# Side-chain edits to a minibinder against RidA

The target is the bacterial enamine deaminase RidA.

Target sequence: MEFLNSGKILPAGLPFSEGVRVGQWLLLSGQMGIVPGTTRLVPGGIREEARQALMNVRVALEAHGLSLQRVAKCTIMLADIAEWQAFNEVYKEFFQAPYPARSALGASGLALGARVEIECMAVFD

Starting minibinder sequence: GEIDLDEVFKYVYYLRKKYLPKFKESRDFFKDLYDWFKEGEISRDVFKTVLRHNIELAIRESKKSEKKLSKKEEERLKRLKARL

Folding the sequences together gives this model.
């Protein structure tokens, strides 16, 4: 296994990797809408946080030579499942057909009080 | 040499206003990202990714618009993206 940390999003010293390569798979940590280089959430709400979370996924993928087109599966965790439609509007800025496999669920809460966290799995080649 | 990201931002900002649907956002988020870049909070590389994403989005949305990009304009944008 290869433990991957670009340093482009997360500050050093946190107890998890940005991603782990296992064979052809890249397993990314969940991304929240933090300002890259900080642990602060972008202001605004679900749409701003979703856009930044997805941008952070893109930044992480590109740091390791992948693109959003290499994403096979996403898990979407929402602090409030009622925000699912607003999330989807933003999600379609980043993904088009053929779409990755996806789960979406409501959580009792997310770290930092985030509105959304997005976990992606991608494929090297 | 070095690409002028302030000028690229201004052009991409214009393209977004022309082609992208209005979202129900509480902020001008693309401007926020630029401000954070200028303040040194986000890196040049990360901001280049933001610009590339928004060029891609503008090209895609222009194909749904009556104000379509010309072939020449689209090729110019693809070359700009490649320089980022």
């Amino acid at each position: 296994m290869e433990f991957l940390n670009s340093g482009k999003i997360l500050p050093a010293g946190l107890p998890f990797s940005e991603g782990v390569r296992v064979g052809q798979w890249l397993l990314l940590s969940g991304q929240m809408g933090i300002v890259p280089g900080t642990t602060r959430l972008v202001p605004g709400g679900i749409r701003e946080e979703a856009r930044q979370a997805l941008m952070n996924v893109r930044v992480a993928l590109e740091a390791h030579g992948l693109s959003l087109q290499r994403v096979a599966k996403c898990t979407i965790m929402l602090a409030d499942i009622a925000e699912w439609q607003a999330f989807n509007e933003v999600y379609k800025e980043f993904f088009q057909a053929p779409y990755p496999a996806r789960s979406a669920l409501g959580a009792s809460g997310l770290a930092l009080g985030a509105r959304v966290e997005i976990e992606c799995m991608a494929v090297f080649d | 040499g070095e690409i002028d990201l302030d000028e690229v931002f201004k052009y991409v900002y214009y393209l977004r206003k022309k082609y992208l649907p209005k979202f129900k956002e509480s902020r001008d988020f693309f401007k926020d990202l630029y401000d954070w870049f200028k303040e040194g909070e986000i890196s040049r590389d990360v901001f280049k990714t933001v610009l590339r994403h928004n060029i891609e989005l503008a090209i895609r949305e222009s194909k749904k618009s009556e104000k379509k990009l010309s072939k020449k304009e689209e090729e110019r944008l693809k070359r700009l993206k490649a320089r980022l």

All structures and binding effects described here are inferred by computation, and none has been measured.

## Leu33→Asn

If Leu33→Asn is made in the starting design, binding is predicted to improve. In the binder's second helix, leucine only grazes target Gln52, whereas asparagine forms a hydrogen bond with it. An amide plausibly suits this polar neighbour better than a hydrocarbon does. Elsewhere, binder Phe29 gains contact with target Met55 and binder Asp45 pairs with target Lys8, while binder Ser26 loses hydrogen bonds. This candidate becomes the working design.

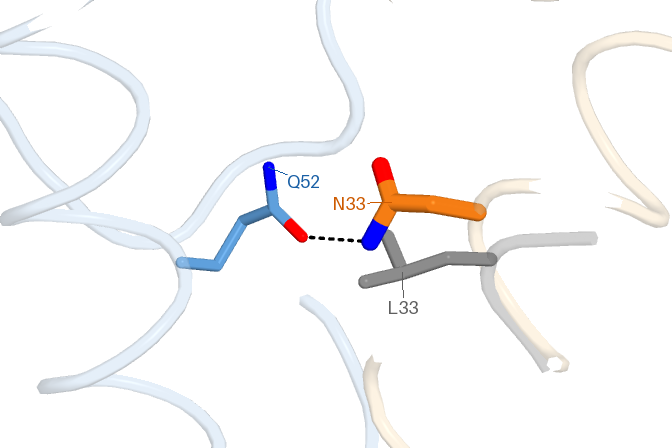
Leu33→Asn beside target Gln52, with the old side chain in gray, the new one in orange and the target in blue. Dashes in these pictures mark polar contacts in a single prediction; the discussion ignores those that don't recur across predictions.

## Thr49→Lys

Set against the working design, the Thr49→Lys candidate is predicted to bind far more weakly. Threonine, in the binder's third helix, rests against target Arg58 and Val59 and hydrogen-bonds to Glu62. The lysine variant cannot be placed reliably, so a poor fit for the long, positive side chain is only an inference. Threonine stays.

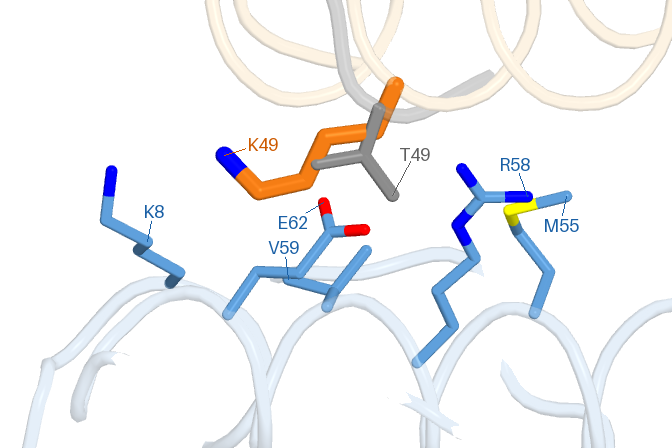
Thr49→Lys with target Lys8, Met55, Arg58, Val59 and Glu62.

## Arg52→Met and Arg60→Val

When Arg52→Met and Arg60→Val are introduced together, predicted binding declines. Both lie in the third helix. Methionine removes a likely repulsion from target Arg58 but gives up the salt bridge to target Glu62. Valine loses arginine's hydrogen bond to the target Glu93 backbone and its contact with Gln96. Either loss could be responsible, and neither edit is kept.

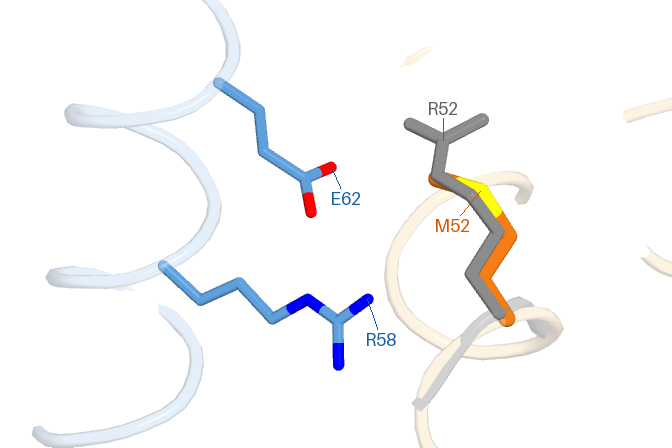
Arg52→Met with target Arg58 and Glu62.

## His53→Asn

For His53→Asn, the prediction is much weaker binding than the working design. Histidine, in the third helix, lies against target Met55 and Phe94. Asparagine still reaches both and adds a hydrogen bond to target Arg58, so the contacts alone do not explain the decline. The edit is discarded.

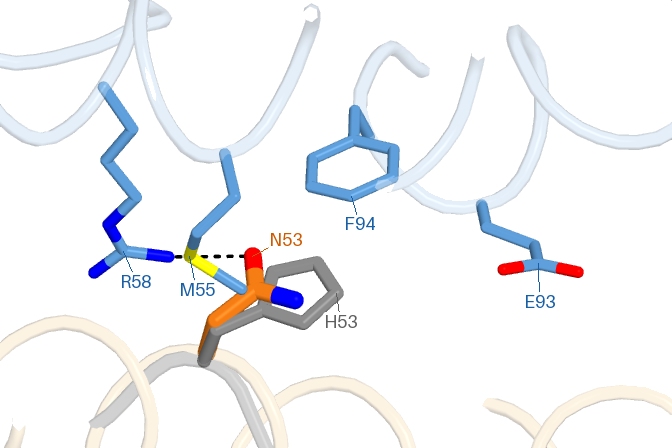
His53→Asn with target Met55, Arg58, Glu93 and Phe94.

## Val50→Arg

The Val50→Arg candidate shows far poorer predicted binding. Valine makes a compact, nonpolar contact from the third helix to target Met55. No dependable arrangement emerges for arginine, which is probably too large for this site and would carry a charge into it. Valine is retained.

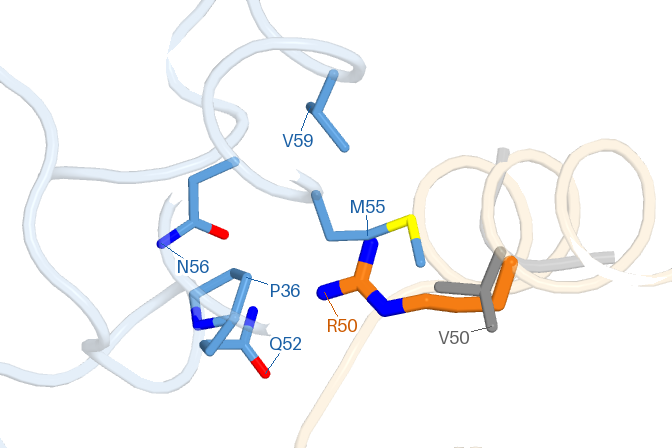
Val50→Arg with target Pro36, Gln52, Met55, Asn56 and Val59.

## His53→Ala

If His53→Ala is made, binding is expected to weaken. Alanine touches target Met55 and Arg58 but no longer reaches Phe94. Losing the ring may cost useful packing, although reaching Phe94 cannot be the whole explanation, since asparagine does so and fares worse. The working design keeps histidine.

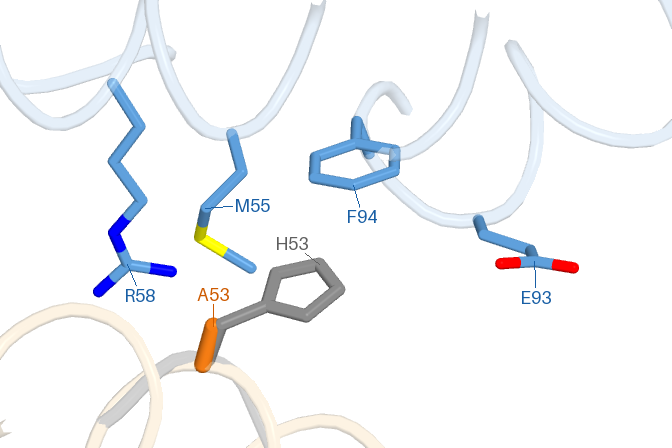
His53→Ala with target Met55, Arg58, Glu93 and Phe94.

## Leu57→Ile

Compared with the working design, the Leu57→Ile candidate is predicted to bind about equally well. Both isomers merely brush target Glu93 from the third helix, so moving the branch point probably matters little. Elsewhere, binder Arg60 gains a hydrogen bond to target Gln96, while binder Glu25 approaches the similarly charged target Glu48. The edit is not carried forward.

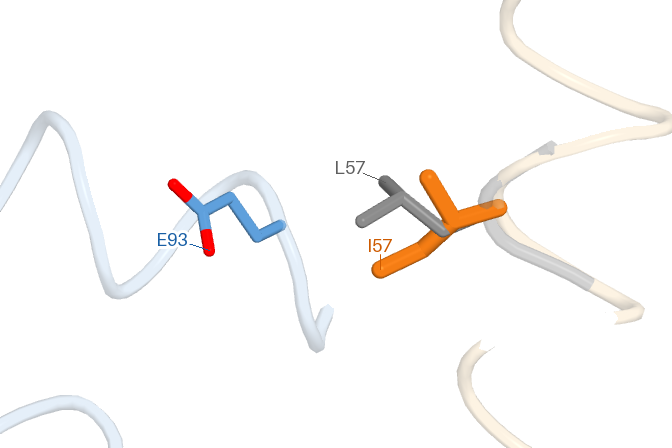
Leu57→Ile beside target Glu93.

## Ser26→Pro and His53→Trp

When Ser26→Pro and His53→Trp enter the working design, modelled binding holds roughly steady. In the second helix, proline grazes target Glu48, where serine has no lasting contact. Tryptophan preserves the packing against target Met55 and Phe94, extends to Arg51 and Glu93, and hydrogen-bonds to the Glu93 backbone. Another aromatic ring thus seems acceptable, though the two edits could offset each other. Neither is adopted.

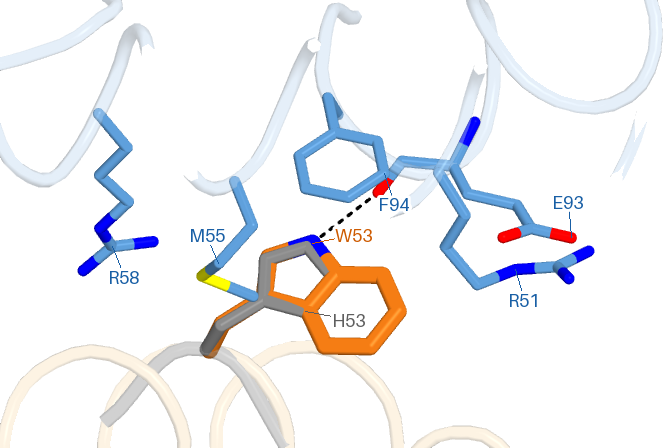
His53→Trp with target Arg51, Met55, Arg58, Glu93 and Phe94.

## Val50→Trp

For Val50→Trp, the computed result is a large loss of binding. Tryptophan keeps valine's contact with target Met55 and adds Arg51, but the surroundings shift. Despite some new contacts nearby, binder Phe29 leaves target Met55, and binder Asn33 loses its hydrogen bond to target Gln52. Together with the arginine result, this suggests little room for bulk. The edit is rejected.

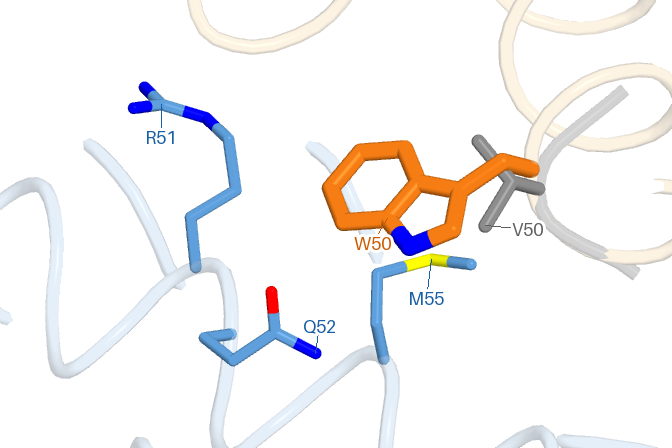
Val50→Trp with target Arg51, Gln52 and Met55.

## His53→Asp

The His53→Asp candidate shows much poorer computed binding. Its bound position is too uncertain for contacts to be assigned. Histidine's partners, target Met55 and Phe94, are nonpolar and would probably compensate a carboxylate poorly for the water it must shed. The working design is unchanged.

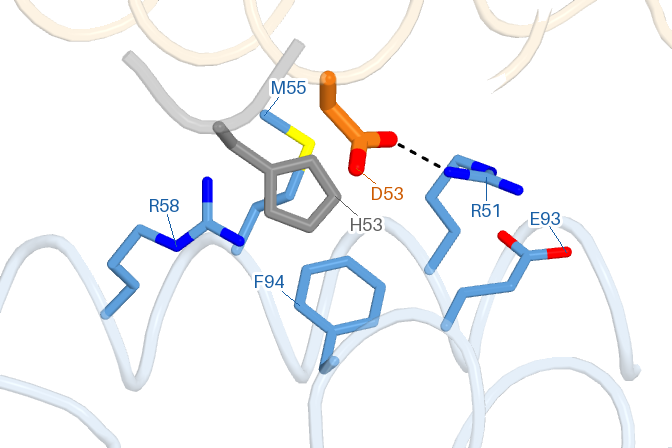
His53→Asp with target Arg51, Met55, Arg58, Glu93 and Phe94.

## Thr49→Ser

If Thr49→Ser is made, binding is expected to strengthen. Serine keeps the hydrogen bond to target Glu62 while shedding threonine's packing against Arg58, Val59 and Glu62. Binder Arg60 also gains a hydrogen bond to target Gln96. The hydroxyl appears to be the useful part, and removing the methyl group may let the helix settle more comfortably. This candidate becomes the working design, carrying Asn33 and Ser49.

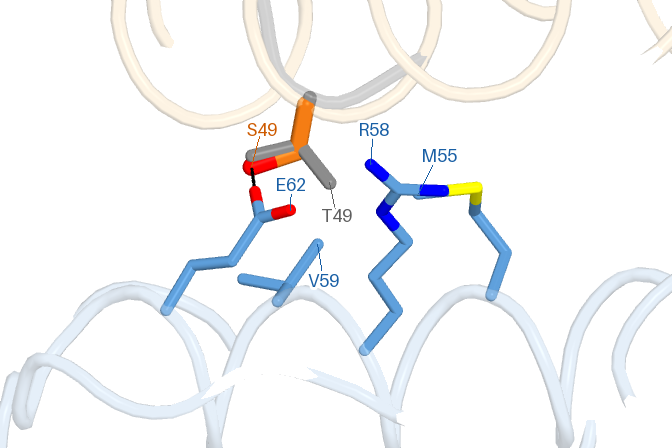
Thr49→Ser with target Met55, Arg58, Val59 and Glu62.

## Phe29→His and Ser49→Lys

Against the updated working design, the candidate with Phe29→His and Ser49→Lys is predicted to bind far more weakly. Phenylalanine, in the second helix, covers target Arg51, Gln52 and Met55; histidine keeps Arg51 and hydrogen-bonds to Gln52 but loses Met55. Lysine lies along target Val59 and Glu62 without serine's hydrogen bond, and brings its charge near target Lys8. The earlier lysine result casts suspicion on position 49, but histidine's share is unresolved. Both edits are dropped.

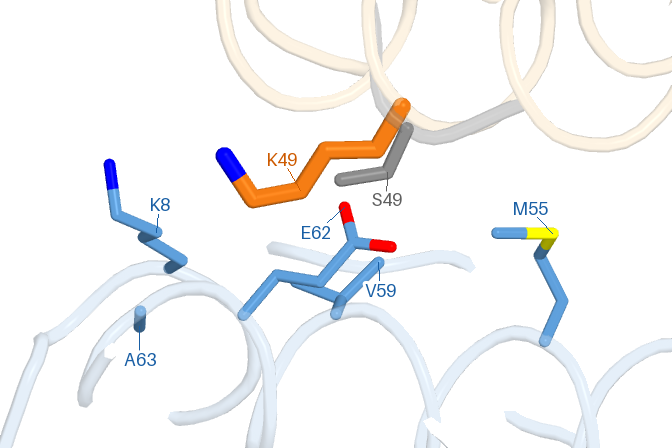
Ser49→Lys with target Lys8, Met55, Val59, Glu62 and Ala63.

## Glu41→Ile

When Glu41→Ile is introduced, predicted binding stays about level. This binder loop position trades a salt bridge with target Arg40 for glancing contacts along target Val35 to Thr38. The bridge may contribute little, as is common when water competes for the charges, or the new contacts may replace it. Glutamate remains.

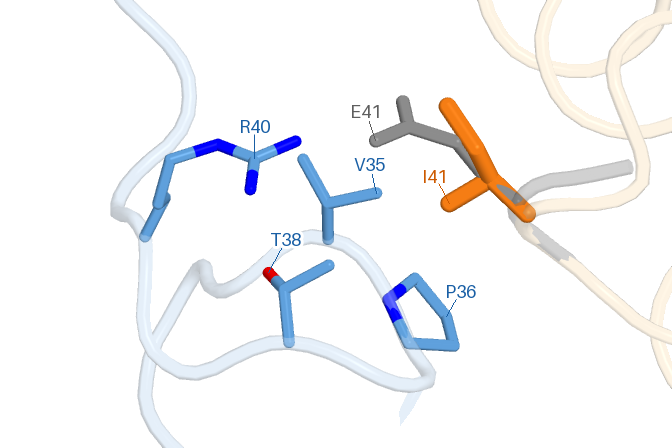
Glu41→Ile with target Val35, Pro36, Thr38 and Arg40.

## Phe29→Asp

For Phe29→Asp, the prediction is weaker binding. Aspartate stays against target Arg51 but loses the ring's contacts with Gln52 and Met55, and no salt bridge appears despite the opposite charges. A broad nonpolar face seems more useful here than a short acid. The edit is set aside.

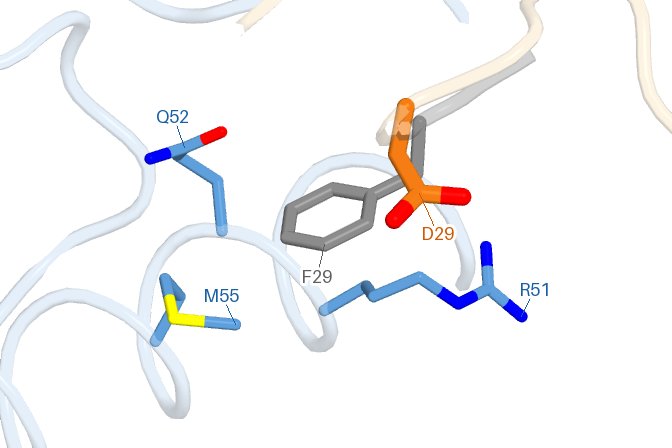
Phe29→Asp with target Arg51, Gln52 and Met55.

## His53→Lys

The His53→Lys candidate shows far weaker modelled binding. In the current working design, histidine contacts target Met55, Arg58 and Phe94 and hydrogen-bonds to Arg58. The lysine variant yields no trustworthy placement. A flexible cation is presumably a poor substitute for a flat ring, especially beside an arginine. Histidine again stays.

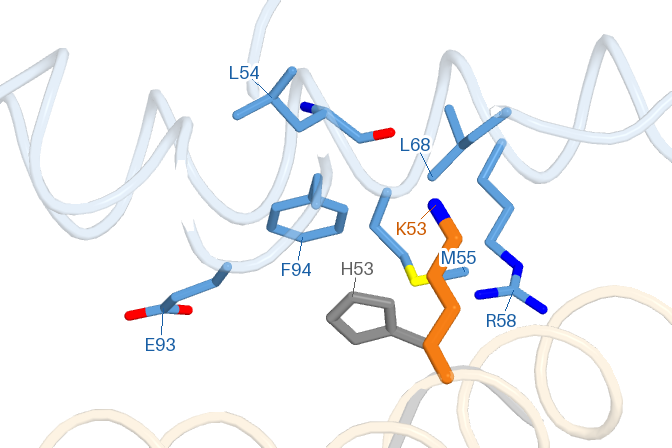
His53→Lys, overlaid on the earlier design's pose, with target Leu54, Met55, Arg58, Leu68, Glu93 and Phe94.

## Asp32→Glu and Asp35→Glu

If Asp32→Glu and Asp35→Glu are made together, binding is predicted to improve. Neither aspartate, both in the second helix, contacts the target consistently. Binder Glu35 does not either, and Glu32 comes near the like charge of target Glu48. Binder Glu41 gains packing against target Val35, while binder Asn33 loses its hydrogen bond to target Gln52.

These contacts do not explain the gain. Glutamate favors helices more than aspartate does, which might help, but neither edit can be credited alone. Both join the working design.

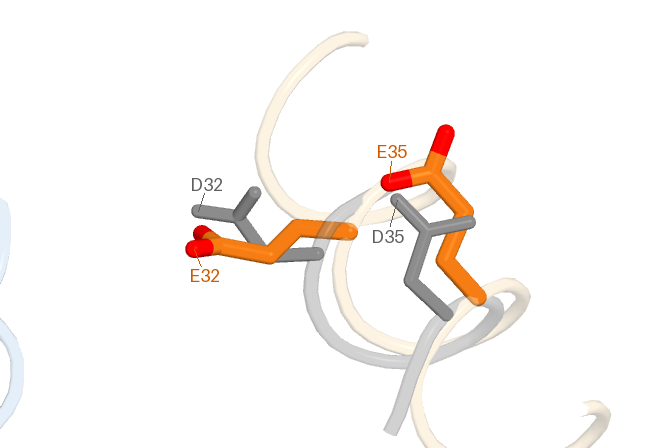
Asp32→Glu and Asp35→Glu, with no target residue near enough to be drawn.

## Leu57→Tyr

Beside the working design, the Leu57→Tyr candidate is expected to bind about the same. Tyrosine rests against target Glu93, which leucine only skims, yet the fuller contact brings no clear benefit. As with isoleucine, this suggests a tolerant position at the edge of the interface. Leucine is kept.

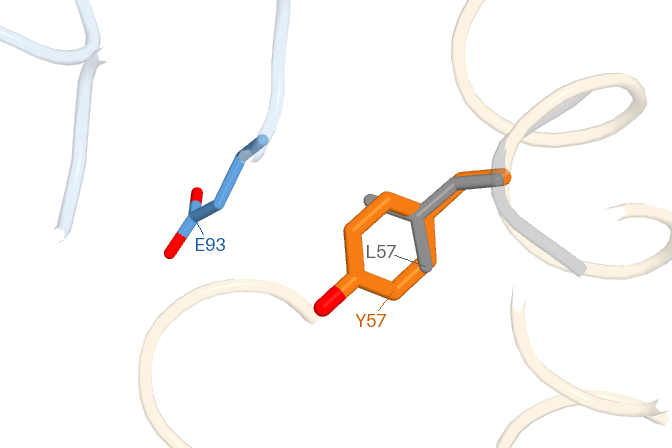
Leu57→Tyr beside target Glu93.

## The final design and what RidA asks of a binder

The best design combines Asp32→Glu, Leu33→Asn, Asp35→Glu and Thr49→Ser. It is predicted to bind far better than the starting design, and its interface is modelled with confidence.

Final sequence: GEIDLDEVFKYVYYLRKKYLPKFKESRDFFKENYEWFKEGEISRDVFKSVLRHNIELAIRESKKSEKKLSKKEEERLKRLKARL

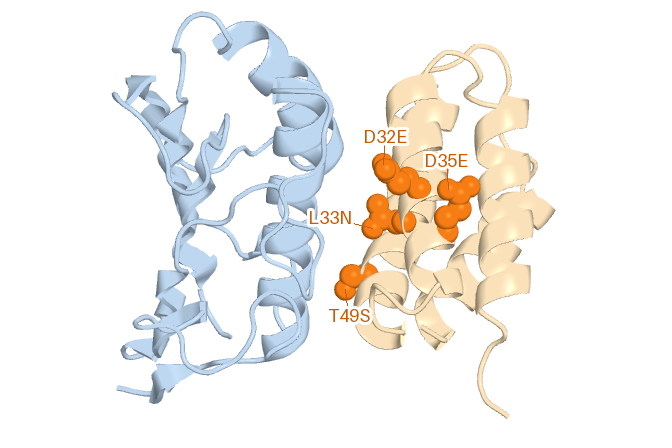
The whole final complex, with the target in pale blue, the binder in pale orange and side chains that differ from the start as orange spheres.

The predictions favor a closely fitted cluster of binder Phe29, Val50 and His53 around target Met55. Position 29 does better with phenylalanine than with a short acid, and position 50 with compact valine than with arginine or tryptophan. Position 53 appears to need a ring: alanine is worse, asparagine, aspartate and lysine are far worse, and tryptophan is tolerated, at least alongside Pro26.

Around this cluster, the predictions favor a small hydroxyl at binder position 49, facing target Glu62. They also favor asparagine at 33, although its hydrogen bond does not persist, and the glutamate pair at 32 and 35. Binder Arg52 and Arg60, which engage target Glu62 and the Glu93 backbone respectively, are worth keeping on the evidence of their joint replacement.

Binder Trp36 and Val46 add nonpolar packing, and binder Glu25, Asp45 and Glu56 form salt bridges, but no edit probes them. Positions 41 and 57 accept the replacements tried without clear gain. The changes most clearly disfavored by the predictions are lysine at 49, bulk at 50, and a ringless polar or charged side chain at 53.